# Case Study: A Nanobody Against the DNA-Binding Domain of YieP

The target was the HTH gntR-type domain of YieP, an uncharacterized transcriptional regulator from *Escherichia coli*. Domains of this family typically bind DNA.

Target sequence: KNLSYVLAEKLAQRILKGEYEPGTILPGEIELGEQFGVSRTAVREAVKTLTAKGMVLPRPRIGTRVMPQ

The site combined the target's N-terminal residues Lys1, Asn2 and Leu3 with one face of the helix that follows, including Val6, Lys10, Arg14 and Lys17. Beside these lay Glu34, Gln35 and Phe36, then a loop through Gly37, Val38 and Ser39. It was therefore a greasy surface edged with positive charge.

The binder was a nanobody, a single antibody domain that contacts its target mainly through three loops, CDR1 to CDR3. Residues are numbered sequentially along each chain.

Starting nanobody: QVQLQESGGGLVQAGGSLRLSCAASGSISGRNLMGWYRQAPGKQRELVAAINSRGVPNYANSVKGRFTISRDNAANTVYLQMNSLKPEDTAVYYCNVLDFESDDSYEEYWGQGTQVTVSS

Modelled complex:
């Protein structure tokens, strides 16, 4: 089972339940890595998965924005 | 194979407190995330709180300041202290463990749930 996929699933559920509202910025890679106890690389891969699903939009120097569902 | 056993649920009046416990049996790696989810009738299961193996917690917004998650790594046990309970906290509470076997793999375990009912 791919670790980055379970991280993406857990983050997706937080977005869908409203823990992160559309238009807001996700916690950064360091903070998410601390919360889950995983590497920053695993978090980056999870965010790539969410980006591919249209759930977030990473922007340089701004952060990763939560998109409307 | 890891098995999770929850305890500590019950009926309590609003404003009261309960403490949930969940003991994991079997072998879990030193990298894991333990936590609690809850599901009320007719609603989807939602995160309540989680705590990593270093003791770093995170909480759903609805429970911050009222609930405290903690763990005993020697006993592979996670706890949820629930204070200032409200009727909207009524749900089945499920223990969850994500065991991070490597940077590329995980196993996920769920308990069978314990009922918490908060009356007004």
């Amino acid at each position: 089972k791919n670790l980055s996929y379970v991280l993406a699933e857990k983050l997706a559920q937080r977005i869908l339940k409203g823990e992160y509202e559309p238009g807001t910025i996700l916690p950064g890679e360091i903070e998410l890595g601390e919360q889950f106890g995983v590497s920053r690389t695993a978090v980056r891969e999870a965010v790539k998965t969410l980006t591919a699903k249209g759930m977030v939009l990473p922007r340089p120097r701004i952060g990763t924005r939560v998109m409307p569902q | 194979q890891v098995q999770l056993q929850e305890s500590g649920g019950g009926l309590v009046q609003a404003g009261g407190s309960l403490r949930l416990s969940c003991a994991a049996s079997g072998s879990i790696s030193g990298r894991n995330l333990m936590g609690w989810y809850r599901q009320a009738p007719g609603k989807q299961r939602e995160l309540v709180a989680a705590i990593n193996s270093r003791g770093v917690p995170n909480y759903a917004n609805s429970v911050k300041g009222r609930f405290t998650i903690s763990r005993d790594n020697a006993a592979n046990t996670v706890y949820l202290q629930m204070n200032s309970l409200k009727p909207e906290d009524t749900a089945v509470y499920y223990c969850n463990v994500l065991d991070f076997e490597s940077d590329d793999s995980y196993e996920e375990y769920w308990g069978q749930g314990t009922q918490v009912t908060v009356s007004s």

In the starting model, the binder's Leu33 (CDR1) lay against the target's Phe36, and Asn52 and Asn58 (CDR2) made hydrogen bonds. In CDR3, Phe100 and Tyr106 covered nonpolar target residues while Glu108 formed a salt bridge with the target's Lys10. Every structure here, and every rise, fall or lack of change in affinity, was calculated; none was measured.

Each design below was compared with the baseline, the best design up to that point.

## 1. Proline in place of Ser105

The first change put proline in place of Ser105 in CDR3, where the serine made only light contact with the target's Lys1 and Leu3. Predicted affinity fell, and the baseline stayed as it was. The proline could not be placed reliably in the model. Proline is stiffer than serine and lacks its hydroxyl, which may have suited this loop poorly, though the contacts don't settle the matter.

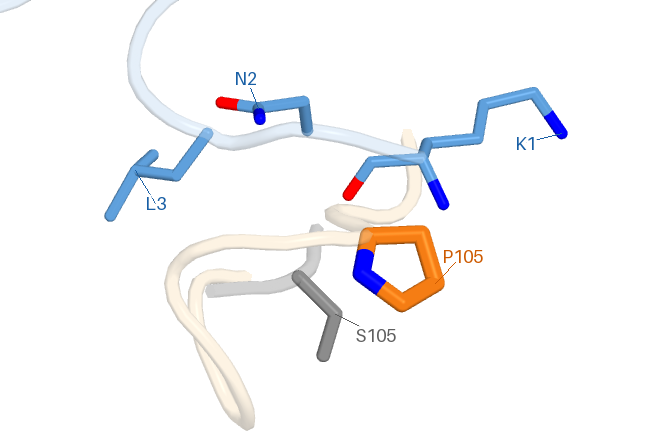
Proline in place of the binder's Ser105, laid onto the earlier design's pose, with the old side chain in gray, the new one in orange and the target's Lys1, Asn2 and Leu3 in blue. The close-ups each come from a single predicted structure, whose polar contacts are dashed; some don't hold up in repeat predictions, and the text doesn't count them.

## 2. Tyrosine in place of Asn52

Asn52, in CDR2, used its side chain to hydrogen-bond to the backbone of the target's Glu34. This design put tyrosine there. The baseline was kept, because predicted affinity fell. Tyrosine's position was uncertain, so no replacement contact could be named. Its much larger side chain was probably harder to accommodate than asparagine's.

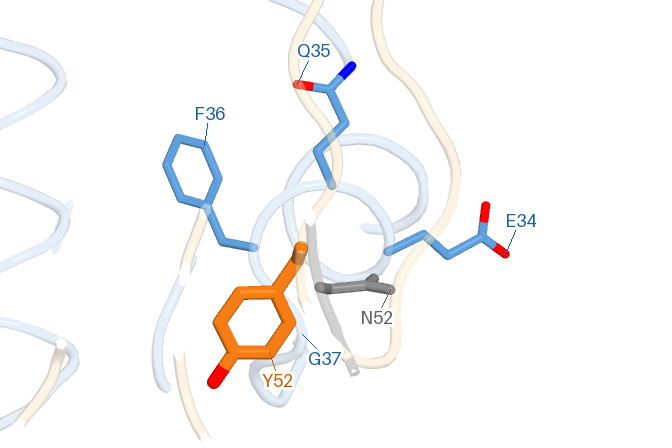
Tyrosine in place of the binder's Asn52, near the target's Glu34, Gln35, Phe36 and Gly37.

## 3. Glycine in place of Asn58

Also in CDR2, Asn58 hydrogen-bonded to the target's Arg14 and rested against its Gln35. Glycine took its place. Again predicted affinity fell, and the change was dropped. Glycine has no side chain with which to make either contact, which is the likely reason for the loss.

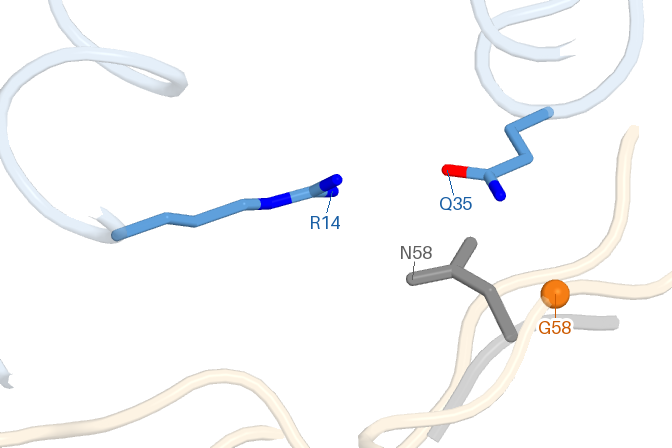
Glycine in place of the binder's Asn58, near the target's Arg14 and Gln35.

## 4. Alanine in place of Asn52, proline in place of Tyr59

Two CDR2 changes were made together. Asn52 still held its side-chain hydrogen bond to the backbone of the target's Glu34, while Tyr59 had no lasting contact with the target. Predicted affinity rose, and both changes entered the baseline. Ala52 now sat against the target's Phe36, and the binder's Asn58 gained a hydrogen bond to Gln35. A small nonpolar residue plausibly suits the neighborhood of an aromatic ring, but the pair was never split, so neither change can claim the gain.

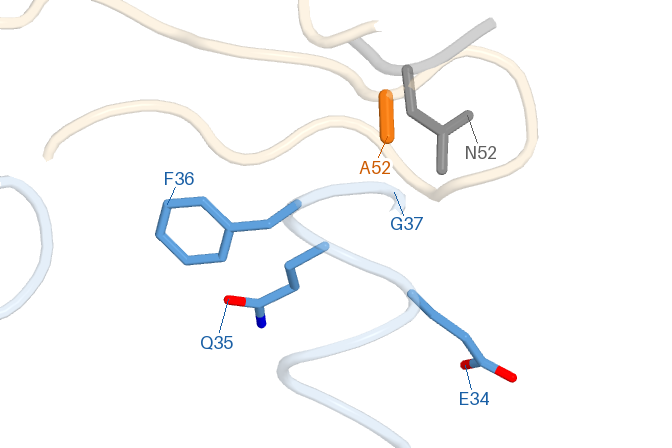
Alanine in place of the binder's Asn52, near the target's Glu34, Gln35, Phe36 and Gly37.

## 5. Arginine in place of Tyr106

Tyr106, in CDR3, lay across the target's Lys1, Asn2, Leu3 and Val6. This design replaced it with arginine. Predicted affinity fell sharply, leaving the baseline unchanged. The model gave no dependable position for the arginine. A likely reason is that it brought positive charge toward Lys1 and gave up an aromatic ring that had covered nonpolar residues.

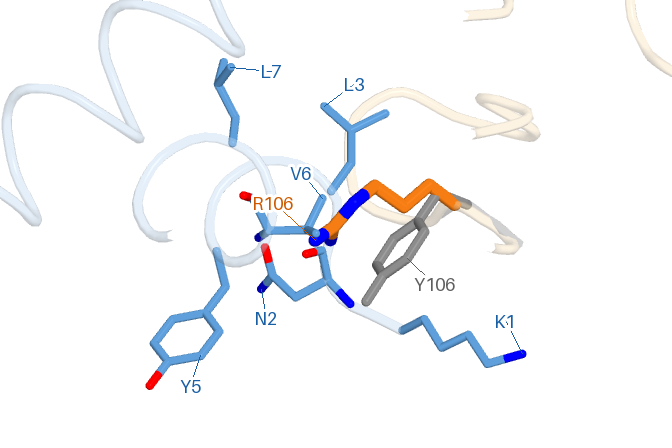
Arginine in place of the binder's Tyr106, laid onto the earlier design's pose, near the target's Lys1, Asn2, Leu3, Tyr5, Val6 and Leu7.

## 6. Aspartate in place of Ser105

Position 105 was changed again, this time to aspartate. The serine's contact with the target's Lys1 and Leu3 was still slight. Predicted affinity rose, and Asp105 joined the baseline. The new side chain rested against Lys1, where its negative charge probably complemented the lysine's positive one.

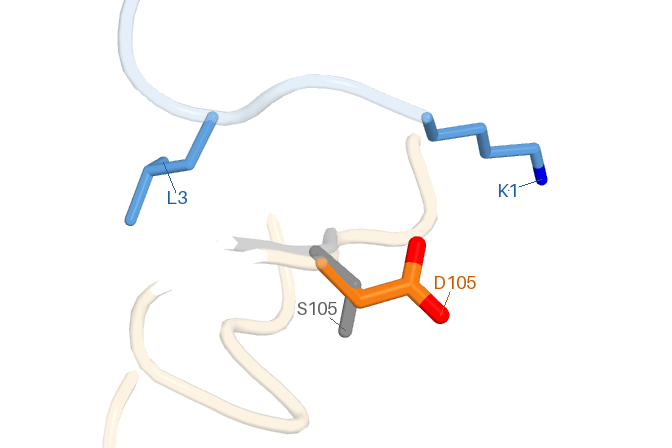
Aspartate in place of the binder's Ser105, near the target's Lys1 and Leu3.

## 7. Phenylalanine in place of Arg54

Arg54, in CDR2, had no lasting contact with the target. Phenylalanine replaced it. With this change predicted affinity rose, so Phe54 was carried forward. Yet the phenylalanine made no lasting contact either. The one recorded gain was elsewhere, where the binder's Leu98 came to rest on the target's Val6. The contacts don't show how position 54 would have caused this.

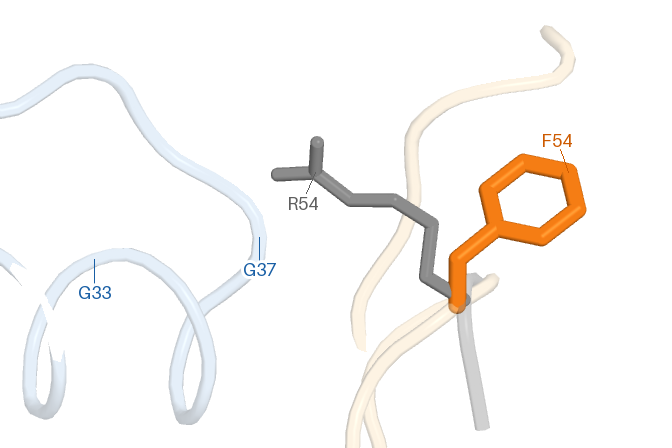
Phenylalanine in place of the binder's Arg54, near the target's Gly33 and Gly37.

## 8. Phenylalanine in place of Ser29

Ser29, in CDR1, also lacked a lasting contact with the target, and it too was changed to phenylalanine. Predicted affinity fell by a wide margin, and the baseline held. Phe29 itself touched nothing on the target. The binder's Asp103 gained a backbone-to-backbone hydrogen bond with Leu3 and another hydrogen bond to Ser39, while Asn61 lost its side-chain bond to the backbone of Glu19. That mixed exchange doesn't explain so large a drop.

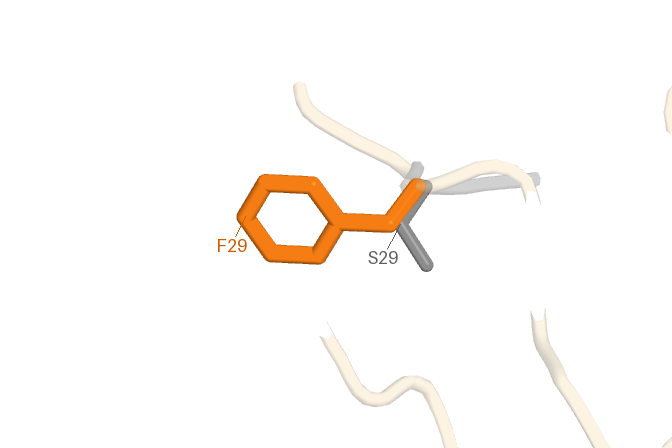
Phenylalanine in place of the binder's Ser29, with no target residue close enough to be drawn.

## 9. Isoleucine in place of Leu98, leucine in place of Asp104

Both changes fell in CDR3. Leu98 rested on the target's Val6, and Asp104 lightly met Lys1, Asn2 and Leu3. Predicted affinity dropped steeply, so neither change was kept. Neither new side chain could be placed with confidence. Losing aspartate's negative charge near Lys1 may have hurt, but the pair cannot be separated.

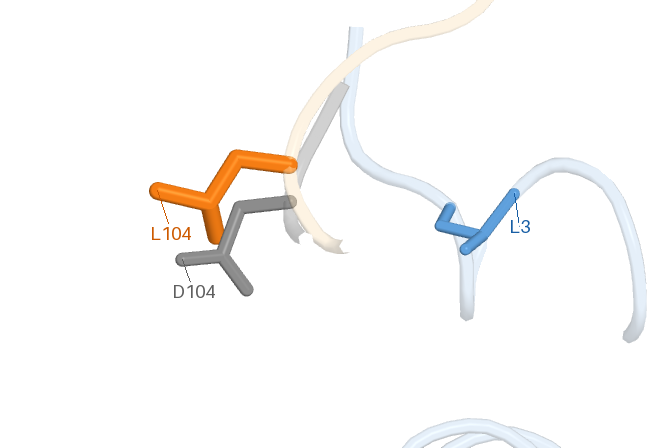
Leucine in place of the binder's Asp104, near the target's Leu3.

## 10. Glycine in place of Phe100

Phe100, in CDR3, covered the target's Leu3 and Val38. Glycine was put in its place. A large fall in predicted affinity followed, and Phe100 remained in the baseline. The loop position was uncertain in the new model. Glycine offers no nonpolar side chain to cover Leu3 and Val38, which probably contributed.

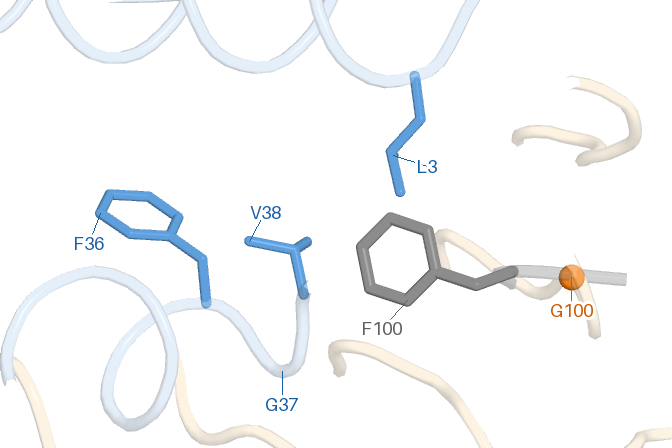
Glycine in place of the binder's Phe100, near the target's Leu3, Phe36, Gly37 and Val38.

## 11. Serine in place of Asp105, phenylalanine in place of Tyr106

In the baseline, the side chain of Asp105 hydrogen-bonded to the backbone of the target's Lys1, and its neighbor Tyr106 covered Lys1, Asn2, Leu3 and Val6. This design changed both. Predicted affinity fell heavily, and the baseline stood. Ser105 made only slight contact with Lys1 and Leu3. Phe106 still covered Lys1, Asn2 and Val6 and gained a backbone-to-backbone bond with Lys1, but it no longer lay against Leu3. Elsewhere, the binder's Arg45, Leu98 and Asp104 gained contacts with Lys17, Lys10 and Leu3, respectively. The loss of aspartate's charge, of tyrosine's hydroxyl, or of both may be to blame.

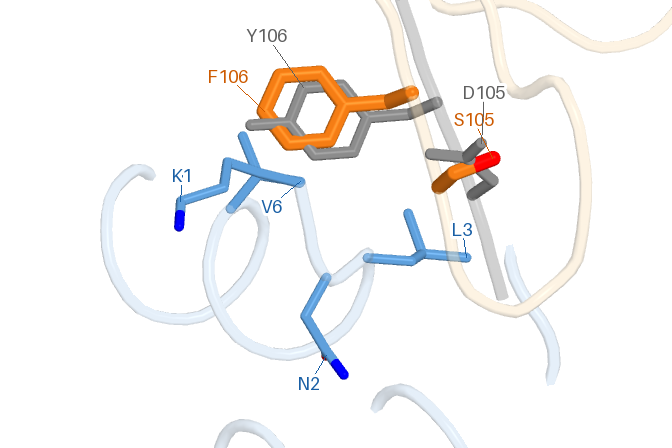
Phenylalanine in place of the binder's Tyr106 and serine in place of Asp105, near the target's Lys1, Asn2, Leu3 and Val6.

## 12. Serine in place of Leu33, threonine in place of Tyr106

Leu33 lay against the target's Phe36, and Tyr106 covered Lys1, Asn2, Leu3 and Val6. Both gave way to smaller, more polar residues. Predicted affinity fell far below the baseline, which was retained. Ser33 only grazed Phe36. Thr106 kept Val6 and gained a backbone-to-backbone bond with Lys1, but the binder's Glu107 lost its salt bridge with that lysine. New contacts from Leu98, Asp103 and Asp104 did not make up the difference. Lost nonpolar coverage is the likely reason, with the two shares unknown.

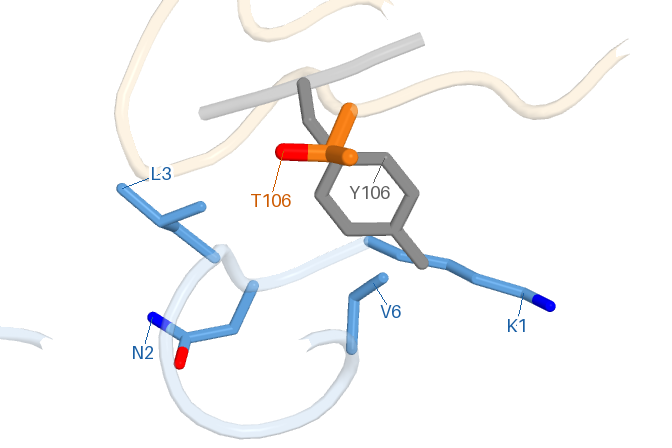
Threonine in place of the binder's Tyr106, near the target's Lys1, Asn2, Leu3 and Val6.

## 13. Tryptophan in place of Tyr106

Here Tyr106, with its same four target neighbors, was the only residue changed, and tryptophan replaced it. Predicted affinity fell sharply, so the tyrosine was kept. Trp106 still covered Lys1, Leu3 and Val6 but not Asn2, while the binder's Asp103 gained contacts with Leu3. Tryptophan is aromatic but bulkier and has no hydroxyl, so an aromatic ring alone was apparently not enough here.

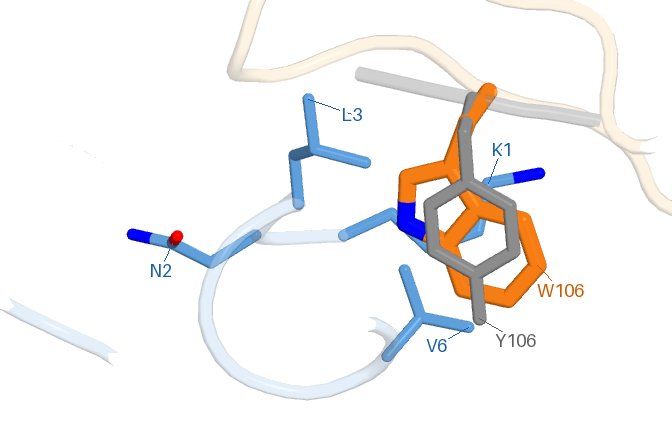
Tryptophan in place of the binder's Tyr106, near the target's Lys1, Asn2, Leu3 and Val6.

## 14. Alanine in place of Tyr106, glutamine in place of Glu108

Tyr106 again covered its four target residues, and Glu108, also in CDR3, formed a salt bridge with the target's Lys10. Both were changed. The result was a large fall in predicted affinity, and the baseline was untouched. Neither new residue had a trustworthy position. Alanine lacks the ring and glutamine lacks the charge. Either loss could matter, and this design does not divide them.

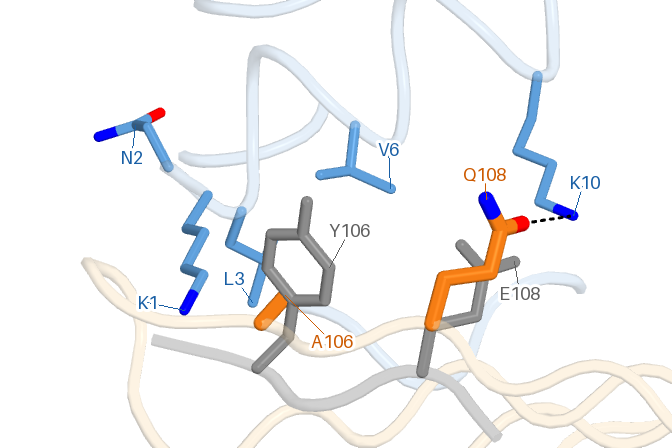
Alanine in place of the binder's Tyr106 and glutamine in place of Glu108, near the target's Lys1, Asn2, Leu3, Val6 and Lys10.

## 15. Threonine in place of Pro59 and of Tyr106

Pro59, in CDR2, had no lasting contact with the target, whereas Tyr106 kept its broad one. Threonine replaced both. Predicted affinity fell steeply, and neither change was adopted. Both threonines were poorly defined in the model. The smaller, non-aromatic residue at 106 is a plausible cause, although a contribution from position 59 cannot be excluded.

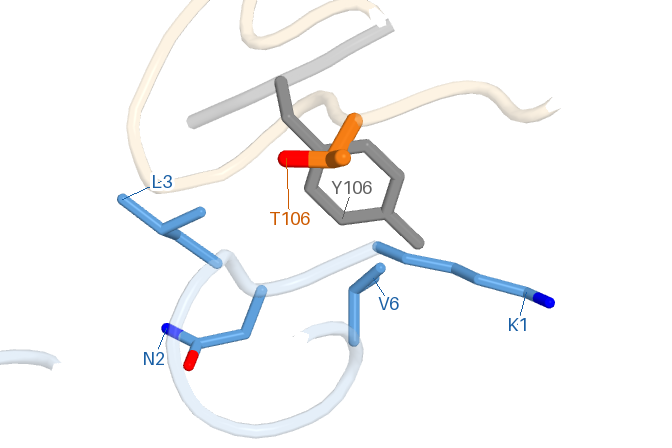
Threonine in place of the binder's Tyr106, near the target's Lys1, Asn2, Leu3 and Val6.

## 16. Phenylalanine in place of Leu33

Leu33 still rested against the target's Phe36. This time phenylalanine alone took its place. Predicted affinity fell by a large amount, and Leu33 stayed in the baseline. The new ring had no reliable position. Phenylalanine is nonpolar like leucine but bulkier, so size may have been the problem.

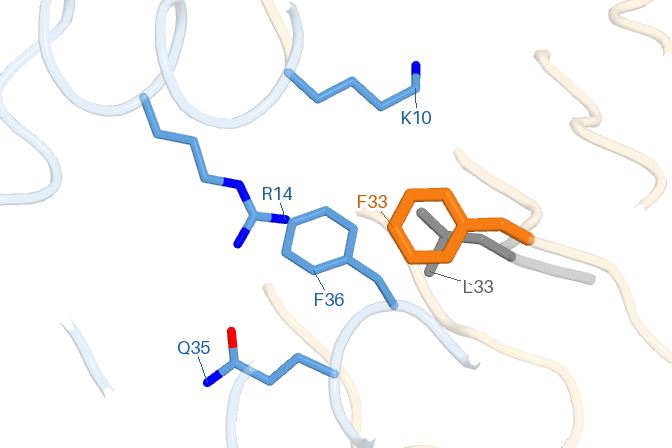
Phenylalanine in place of the binder's Leu33, near the target's Lys10, Arg14, Gln35 and Phe36.

## 17. Valine in place of Phe100, isoleucine in place of Glu101

Phe100 lay against the target's Leu3 and Val38, while its neighbor Glu101 had no lasting contact. Both CDR3 residues were changed. Predicted affinity rose, and the pair became part of the baseline. Val100 made only light contact with Leu3, Gly37 and Val38, and Ile101 made none that lasted. However, the binder's Asp103 gained a hydrogen bond to Ser39, and Asp104 a backbone-to-backbone bond with Leu3. The smaller valine may have let the loop settle closer, but the two changes were not tested apart.

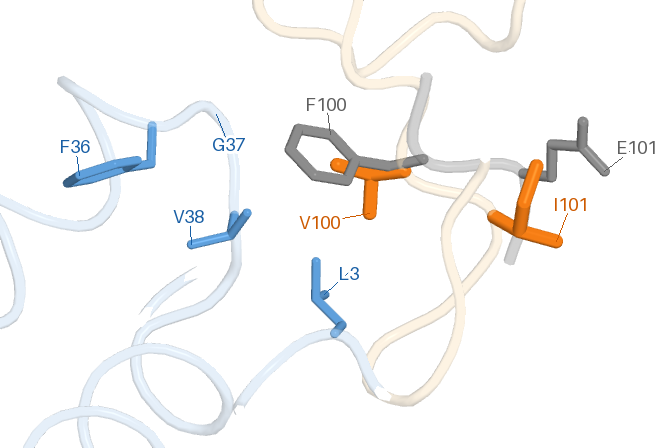
Valine in place of the binder's Phe100 and isoleucine in place of Glu101, near the target's Leu3, Phe36, Gly37 and Val38.

## 18. Serine in place of Asp105, aspartate in place of Glu107

Asp105 now touched the target's Lys1 and Leu3 only lightly, and Glu107 formed a salt bridge with Lys1. Predicted affinity fell, and the baseline was kept. Ser105 made much the same light contact as the aspartate, but Asp107 lost the salt bridge. Aspartate carries the same charge as glutamate on a shorter side chain, which may have left it short of the lysine. The change at 105 could also have contributed.

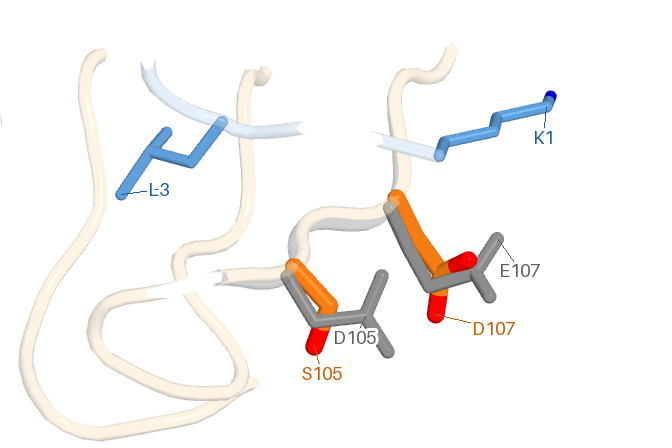
Serine in place of the binder's Asp105 and aspartate in place of Glu107, near the target's Lys1 and Leu3.

## The best design

The best design was the seventeenth, with a predicted affinity far above that of the starting nanobody. It carried six changes: Ala52, Phe54, Pro59, Val100, Ile101 and Asp105.

Final nanobody: QVQLQESGGGLVQAGGSLRLSCAASGSISGRNLMGWYRQAPGKQRELVAAIASFGVPNPANSVKGRFTISRDNAANTVYLQMNSLKPEDTAVYYCNVLDVISDDDYEEYWGQGTQVTVSS

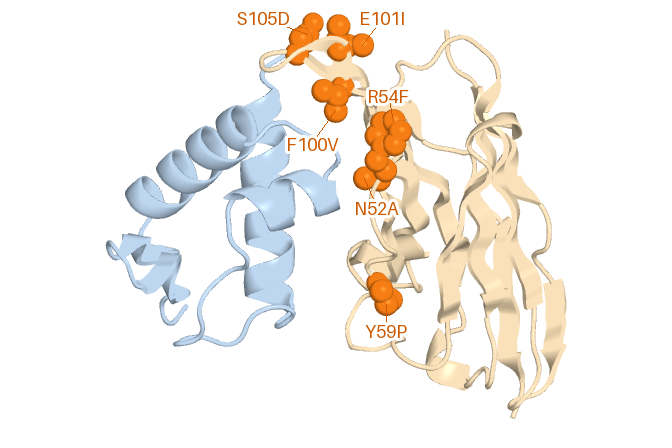
The whole final complex, with the target in pale blue, the binder in pale orange and the side chains that differ from the start as orange spheres.

## What this target wants from a binder

The predictions favor a tyrosine at binder position 106, lying over the target's Lys1, Asn2, Leu3 and Val6. Arginine and tryptophan each caused a large predicted loss on their own, and phenylalanine, threonine and alanine did so alongside other changes. At position 33, facing Phe36, they favor leucine: phenylalanine alone was much worse, as was serine in a pair.

Around the target's Lys1 and Lys10, negative charge is favored. Aspartate at 105 improved on serine by itself, and the salt bridges from Glu107 and Glu108 look worth keeping, though both were tested only in pairs. Positive charge at 106 is best avoided.

In CDR2, asparagine at 58 is preferred to glycine. Position 52 did not tolerate tyrosine, while alanine there belonged to a successful pair. Position 100 seems to need some nonpolar side chain: glycine was much worse, and valine did well together with Ile101.

Finally, contacts don't tell the whole story. Phenylalanine helped at 54 and hurt badly at 29, without touching the target lastingly at either position, so residues outside the contact surface deserve testing too.